The target was pyridoxamine 5'-phosphate oxidase from Abyssicoccus albus: MFINNQLKSLRLSQTSYPTLPDEYPSNPFDLFEQWLTDAVHKETEGNTLVLSTQHDGTVDSRIVLLKAIHNESLFIESRTARRKVDQLRQHNQVAVNFYWPVTGRQVRIQGIASFEYPEQINDYLDASTRDDLTVVQIKPTRYEFYQSLTEGGFKRFEYTNPTDWTIHTL

The starting design was a 64-residue minibinder: SKVILVTPQDQKMYWLRRQIKETKKRIEKDIKNAKEPSKKDLELLKYYSEQLEELWKKDEPYLN

This is the structural model for those sequences.
Amino acid sequence: MFINNQLKSLRLSQTSYPTLPDEYPSNPFDLFEQWLTDAVHKETEGNTLVLSTQHDGTVDSRIVLLKAIHNESLFIESRTARRKVDQLRQHNQVAVNFYWPVTGRQVRIQGIASFEYPEQINDYLDASTRDDLTVVQIKPTRYEFYQSLTEGGFKRFEYTNPTDWTIHTL
Amino acid sequence: SKVILVTPQDQKMYWLRRQIKETKKRIEKDIKNAKEPSKKDLELLKYYSEQLEELWKKDEPYLN
Repeated sequence: MFINNQLKSLRLSQTSYPTLPDEYPSNPFDLFEQWLTDAVHKETEGNTLVLSTQHDGTVDSRIVLLKAIHNESLFIESRTARRKVDQLRQHNQVAVNFYWPVTGRQVRIQGIASFEYPEQINDYLDASTRDDLTVVQIKPTRYEFYQSLTEGGFKRFEYTNPTDWTIHTL
Repeated sequence: SKVILVTPQDQKMYWLRRQIKETKKRIEKDIKNAKEPSKKDLELLKYYSEQLEELWKKDEPYLN
């Protein structure tokens, strides 16, 4: 009884969520940037993400910070001598998950990691002054957006085919 | 080709790195000219470096 009553009270106090637009953007990055901006202002840690990587058929994941965005790519930093860096060198396909419970949102991204990026972005990152850091660029290849609805339920939709982004309701 | 820094903290860390870089350039120029760096520049370098270190400590848990 105790847990159920507390959950009901919390849900009632926290169920007013942003509305979805009447028309979804043709480029998923535009919606992602909107939601990220809201998350940075409204969520406790809106700039954190779960990064999932693979190694020899095993999947691993951890929380990292989104540091910068450039040309619709996501940039994170990691210490060079860490398992996630070694895993990305072997297998560059990744999953990224942003969880934003205050706004009732989730963004799931599939992407390709690389270690090559424009040198001009170094000036914006800690790697420019710390030689034990590695910068990782993640280029999205698929987005999935999730929005809880104030009246209950949710909406989910995805964007695929990054050359000519195609939207599908799920 | 715009770079978007994600949080206000990231923006401040970038500003601090620029201040440190400019302060170091003045100090290096003084040394190259066989002059002692000014007390002001040494104090600024220390101040900016300490500020940057404090902000970086908030990010550091996510780098390990």

The site combined target strands, including Ile63, Leu65 and Lys67 to His70, with a largely helical stretch from Ile121 to Arg130. The binder's N-terminal loop lay along the strand around target Ile69, its first helix faced target Tyr124 and Asp126, and its second helix and tail reached target Leu65 and Arg79.

Nothing here was measured at the bench: the structures and all effects on binding were computed. Each trial changed the best binder so far, called the parent sequence.

## Trial 1: Lys2→Pro/Asn64→His

These substitutions sat at opposite ends of the binder. Lys2 had hydrogen-bonded through its backbone to target His70, and Asn64 had hydrogen-bonded to target Arg79 and Arg82.

The pair was predicted to be helpful and became part of the parent sequence. Pro2 kept the His70 bond, while His64 rested against target Arg62 and made a backbone hydrogen bond to target Lys84. Binder Ser1 and Val6 gained bonds to target Asn71 and Lys67, though binder Leu63 lost its backbone bond to Arg79. Proline may have stiffened the loop, but neither substitution could be credited alone.

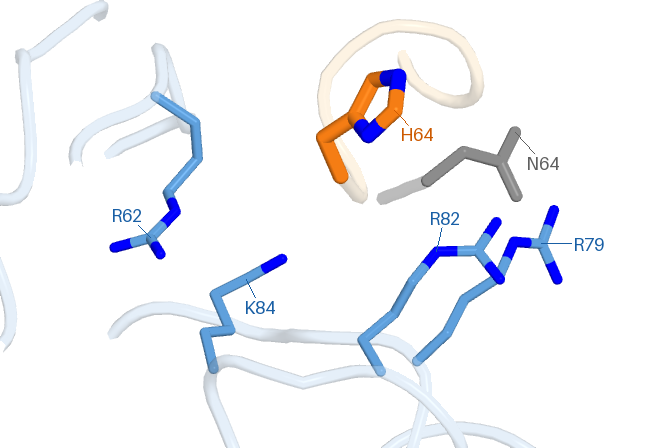
Asn64→His near target Arg62, Arg79, Arg82 and Lys84, with the old side chain gray, the new one orange and target residues blue. Here and below, any dashes link polar atoms that lie close in one sampled model; the text goes by what most predictions agree on, which may be fewer bonds.

## Trial 2: Pro8→Ile/Tyr62→Arg

Pro8, in the binder's first helix, had only grazed target Val40. Tyr62, in the second, had hydrogen-bonded to target Glu45 and nestled against Thr48, Ile63 and Leu65.

This combination was predicted to be harmful and was dropped. Ile8 found no lasting partner. Arg62 on the binder formed a salt bridge with Glu45 and still touched Leu65, but lost Thr48 and Ile63. An ion pair may have been poor compensation for the ring's broad surface, although losing the proline could also have mattered.

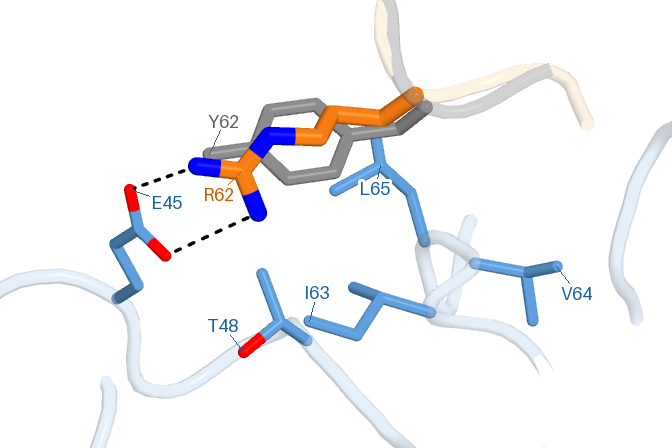
Tyr62→Arg beside target Glu45, Thr48, Ile63 and Leu65.

## Trial 3: Thr7→Phe/Asp59→Ile

Binder Thr7 had sat against target Val40 and Asn47. Asp59, in the second helix, had touched target Leu65 and formed a salt bridge with Lys67, close to the like charge of Asp126.

The prediction was that the pair would be very harmful, and the binder could no longer be placed reliably. Phenylalanine may have been too bulky for the loop, or isoleucine may have cost an important salt bridge. The trial could not separate these explanations.

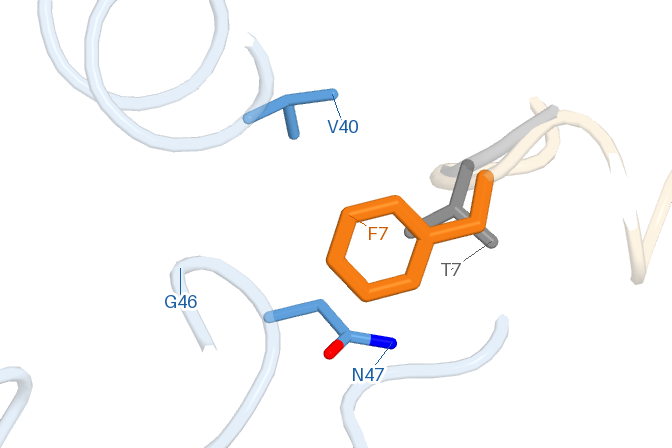
Thr7→Phe near target Val40, Gly46 and Asn47.

## Trial 4: Tyr14→Met/Tyr62→Lys

Two binder tyrosines changed together. Tyr14, in the first helix, had leaned on target Asp123 and Tyr124, while Tyr62 had contacted target Glu45, Thr48, Ile63 and Leu65.

Replacing both was predicted to be severely harmful, leaving no dependable model of the complex. Flexible chains probably stood in poorly for flat, rigid rings, though either loss might have been responsible.

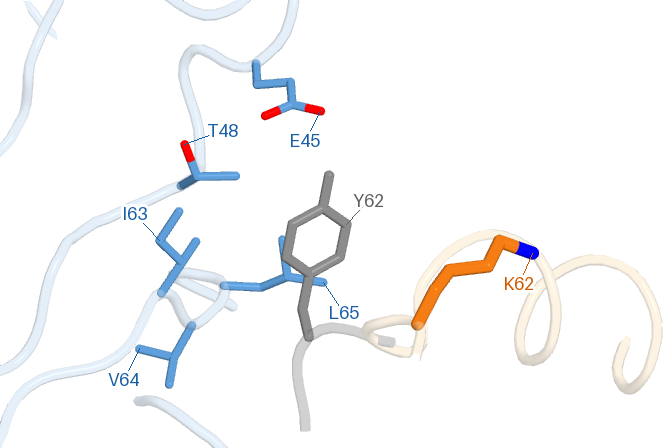
Tyr62→Lys, with the variant laid onto the parent's pose, near target Glu45, Thr48, Ile63 and Leu65.

## Trial 5: Arg17→Lys

From the binder's first helix, Arg17 had hydrogen-bonded to the backbone of target Tyr124, formed a salt bridge with Asp126, and lain against Leu125, Asp126 and Thr129.

Although it kept the charge, lysine was predicted to be very harmful, and the binding pose became uncertain. Positive charge alone was apparently insufficient. Arginine's flat guanidinium group can donate hydrogen bonds in several directions, which probably let it hold a backbone carbonyl and a carboxylate at once.

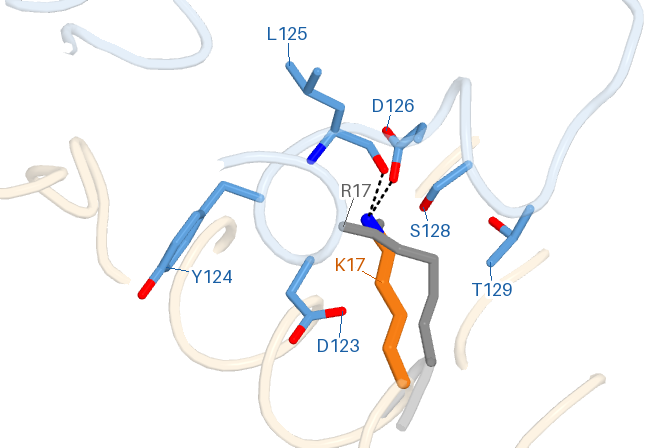
Arg17→Lys beside target Tyr124, Leu125, Asp126 and Thr129.

## Trial 6: Tyr14→Arg

This time binder Tyr14, the neighbor of target Asp123 and Tyr124, changed alone.

The substitution was predicted to be highly harmful, with no trustworthy placement of the binder. Arginine might in principle have paired with Asp123, but the result suggested that the aromatic surface against Tyr124 mattered more. Methionine, tried in trial 4, had also lacked a ring.

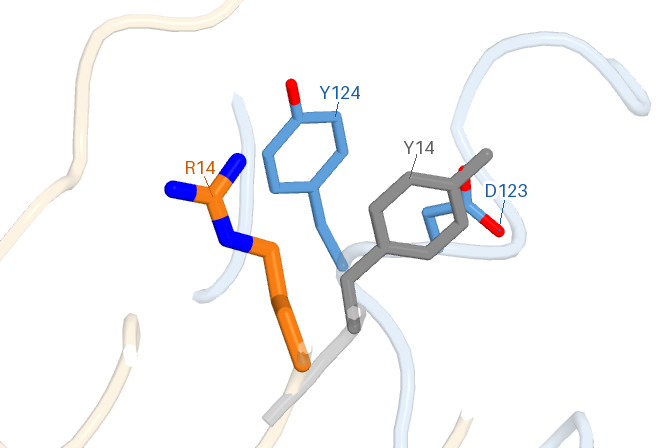
Tyr14→Arg next to target Asp123 and Tyr124.

## Trial 7: Val6→Ile

Val6, in the binder's N-terminal loop, had tucked against target Leu36, Leu66, Lys67 and Ala68, sharing a backbone hydrogen bond with Lys67.

The extra carbon was predicted to be harmless but brought no clear gain, so the parent sequence kept valine. Ile6 touched the same residues and also reached target Asn47 and Ile69, while the backbone bond dropped out. The position seemed to accept either branched hydrophobic side chain.

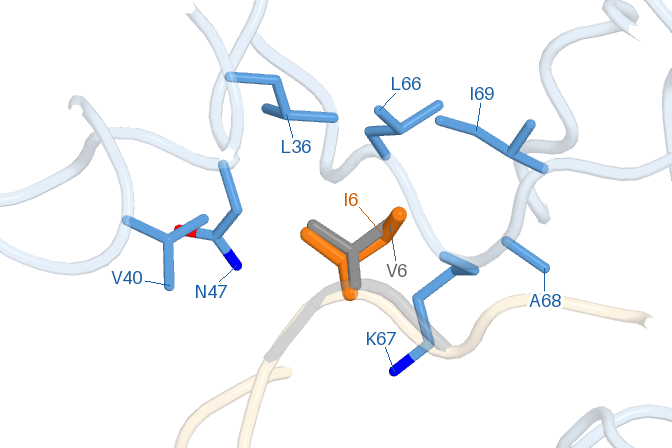
Val6→Ile among target Leu36, Asn47, Leu66, Lys67, Ala68 and Ile69.

## Trial 8: Trp56→Arg

Trp56, in the binder's second helix, had lain across target Asp126, Arg130 and Leu133.

Arginine was predicted to be helpful here and was carried into the parent sequence. It stayed against Asp126 and Arg130, adding a salt bridge to Asp126 and a hydrogen bond to target Thr129. Binder Asp59 also no longer sat close to Asp126. These polar gains apparently outweighed the lost Leu133 contact, the nearby positive charge of Arg130, and the loss of binder Glu53's salt bridge to that arginine.

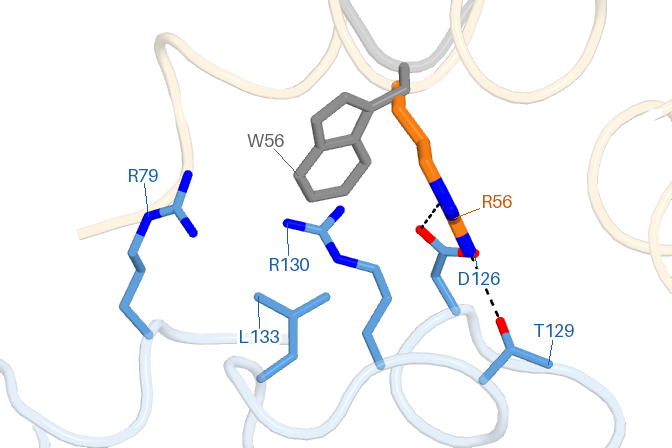
Trp56→Arg near target Arg79, Asp126, Thr129, Arg130 and Leu133.

## Trial 9: Ser1→His/Ile4→Phe

At the binder's N-terminus, Ser1 had hydrogen-bonded to target Asn71 and, through its backbone, to His70. Ile4 had touched target Ile69 and paired with its backbone.

Together, the larger residues were predicted to be harmful. His1 kept the His70 bond and rested on His70 and Asn71, but no longer hydrogen-bonded to Asn71. Phe4 kept both Ile69 interactions, and binder Leu63 lost touch with target Arg79. These modest shifts did not clearly explain the result.

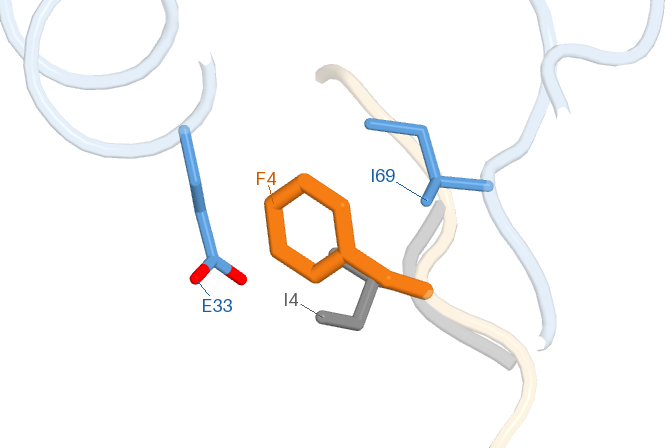
Ile4→Phe near target Glu33 and Ile69.

## Trial 10: Arg17→Phe

An aromatic ring replaced binder Arg17, which had linked the backbone of target Tyr124 to Asp126 while touching Leu125 and Thr129.

Phenylalanine was predicted to be very harmful, and no convincing complex emerged. It offered surface but neither charge nor side-chain hydrogen bonds, so it presumably could not satisfy those polar partners.

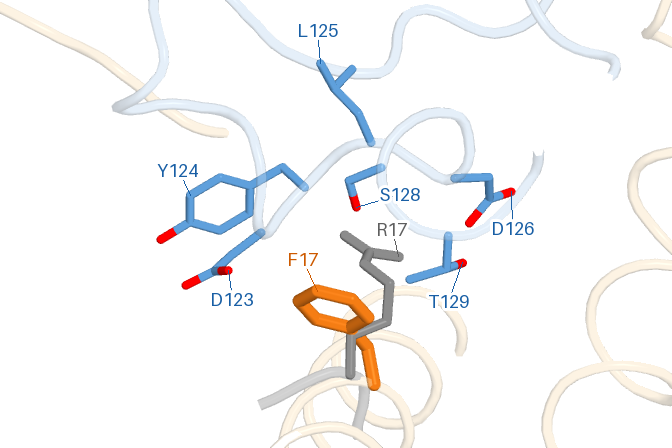
Arg17→Phe near target Tyr124, Leu125, Asp126 and Thr129.

## Trial 11: Glu60→Pro/Leu63→Tyr

Glu60, late in the binder's second helix, had formed salt bridges with target Arg79 and Arg130. Leu63, in the tail, had fitted against target Glu77, Arg79 and Leu133.

The two were predicted to be strongly harmful. Pro60 only brushed target Leu65, and Tyr63 lay against Leu65 instead of leucine's former partners. Binder Asp59 and Tyr62 both lost Leu65, and Tyr62 also lost target Thr48. Proline removed the charge and may have distorted the helix, though tyrosine could have contributed to the rearrangement.

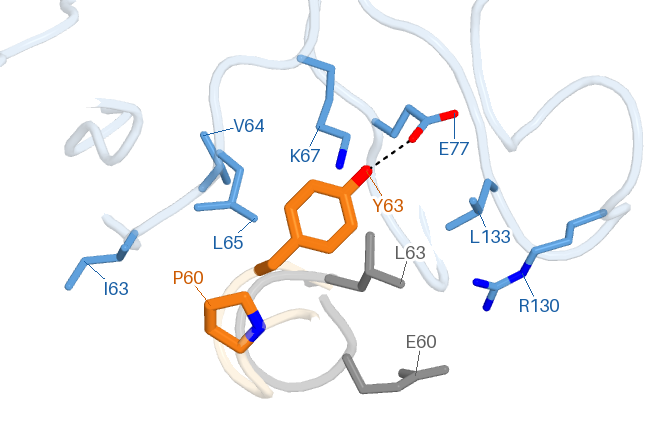
Glu60→Pro/Leu63→Tyr near target Leu65, Glu77, Arg130 and Leu133.

## Trial 12: Glu60→Gly

Here binder Glu60, with its salt bridges to target Arg79 and Arg130, was the only residue changed.

Glycine was predicted to be very harmful as well, leaving the binder's position unresolved. Like proline, it lacked a negative charge and tends to destabilize helices, so lost ion pairs, a weaker helix or both could have been the cause.

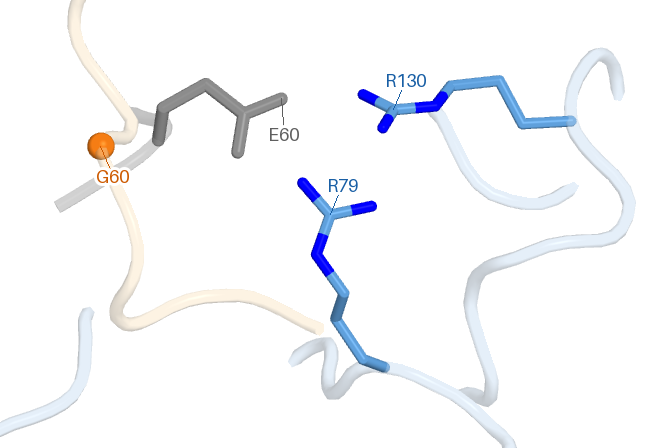
Glu60→Gly, with the variant laid onto the parent's pose, near target Arg79 and Arg130.

## Trial 13: Arg17→Met

Methionine offered a long, uncharged chain in place of binder Arg17, the partner of target Tyr124, Leu125, Asp126 and Thr129.

This was predicted to be severely harmful, again without a credible pose. Charge, ring surface and a flexible nonpolar chain had each fallen short here, suggesting that the site needed arginine's combination of reach, charge and hydrogen-bond geometry.

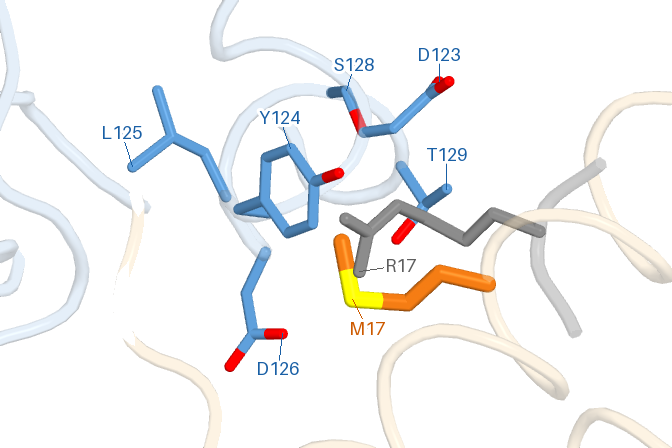
Arg17→Met beside target Tyr124, Leu125, Asp126 and Thr129.

## Trial 14: Val3→Thr/Pro8→Asp

Val3, in the binder's N-terminal loop, had sat among target His70, Ile121 and Tyr124. Pro8 had made only glancing contact with target Val40.

The more polar pair was predicted to be harmful. Thr3 hydrogen-bonded to His70 and kept Tyr124 but lost Ile121, while Asp8 had no stable contact. Binder Ser1, Ile4 and Val6 also lost interactions with target His70, Ile69 and Leu36, respectively. A hydroxyl may have suited this partly hydrophobic spot poorly, but Pro8 had been replaced too, as in trial 2.

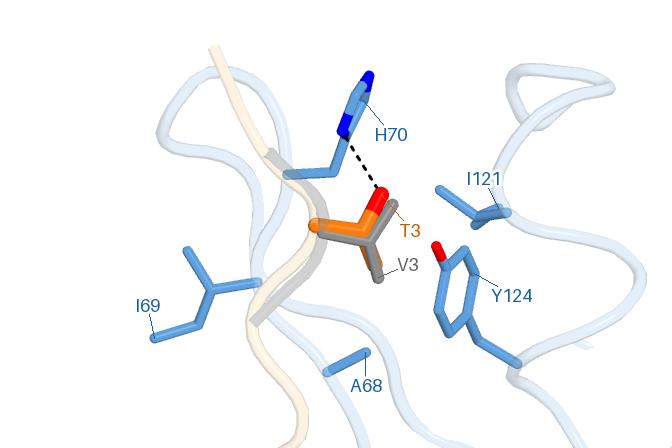
Val3→Thr among target His70, Ile121 and Tyr124.

## Trial 15: Asp10→Ile/Leu63→Phe

Asp10, in the binder's first helix, had formed a salt bridge with target Lys67. Binder Leu63 had touched target Glu77, Arg79 and Leu133.

These substitutions were predicted to be harmless, with no real advantage, and were not kept. Ile10 touched Lys67 without the salt bridge, and Phe63 retained all of leucine's partners. Binder Arg17 gained a bond to the backbone of target Leu125, while binder His64 lost one to target Ser78. Both positions seemed tolerant, although opposing effects could have cancelled.

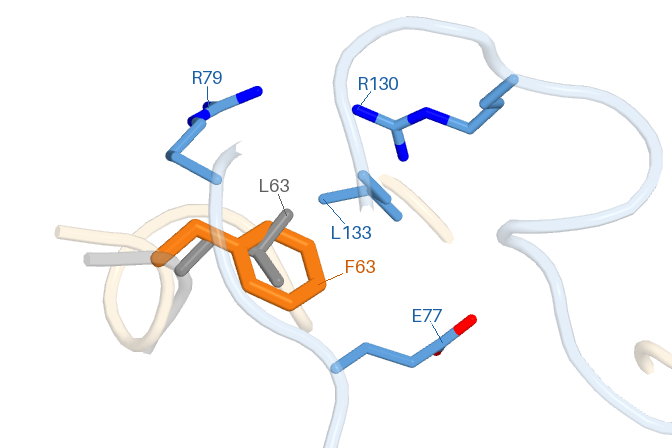
Leu63→Phe near target Glu77, Arg79, Arg130 and Leu133.

## Trial 16: Tyr62→Glu

Binder Tyr62, which had hydrogen-bonded to target Glu45 and covered Thr48, Ile63 and Leu65, now changed alone.

Glutamate was predicted to be very harmful. It made only marginal contact with target Ile63, while binder Asp59 lost target Leu65 and binder Leu63 lost target Arg79 and Leu133. Repulsion from Glu45 may have contributed, but positively charged replacements had also fared poorly in paired trials, making the missing ring the likelier common cause.

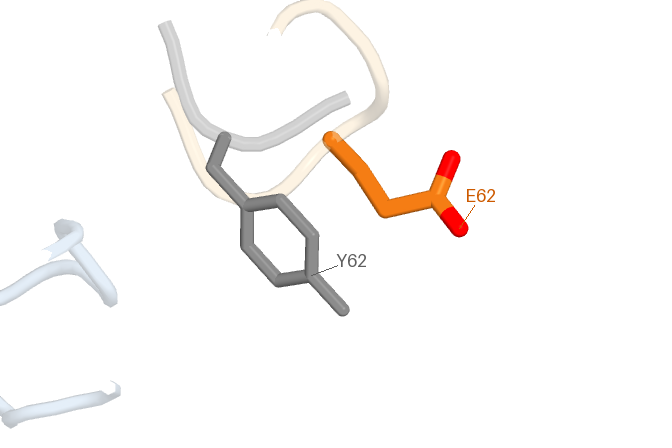
Tyr62→Glu, with the parent binder laid onto the variant's pose and no target residues drawn.

## What the predictions favored

The best design, from trial 8, carried Lys2→Pro/Trp56→Arg/Asn64→His and was predicted to be a large improvement on the start, with a confidently modelled interface.

Its sequence was: SPVILVTPQDQKMYWLRRQIKETKKRIEKDIKNAKEPSKKDLELLKYYSEQLEELRKKDEPYLH

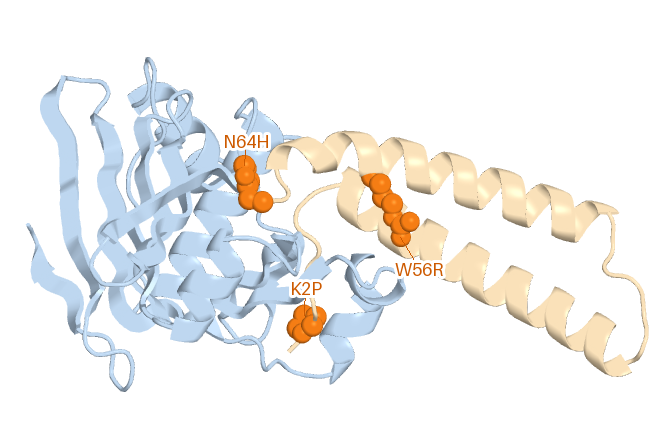
The final complex, with the target pale blue, the binder pale orange and side chains that differ from the start as orange spheres.

The predictions favored two binder arginines around target Asp126: Arg17, which also held the backbone of Tyr124, and Arg56, which also reached Thr129. They favored tyrosine rings at binder position 14, against target Tyr124, and position 62, over target Ile63 and Leu65, along with Glu60 bridging target Arg79 and Arg130.

Along the target strand from Lys67 to His70, the preferred binder loop offered backbone hydrogen bonds and compact hydrophobic side chains, with valine or isoleucine acceptable at position 6. Pro2 and His64 were favored as a pair, and isoleucine at 10 with phenylalanine at 63 was tolerated.

The predictions argued against replacing binder Arg17, even with lysine, exchanging Tyr14 or Tyr62 for charged chains, or putting a helix breaker at position 60. Paired trials also cautioned, less decisively, against bulkier N-terminal residues, a polar residue at position 3, and the loss of Pro8 or Asp59.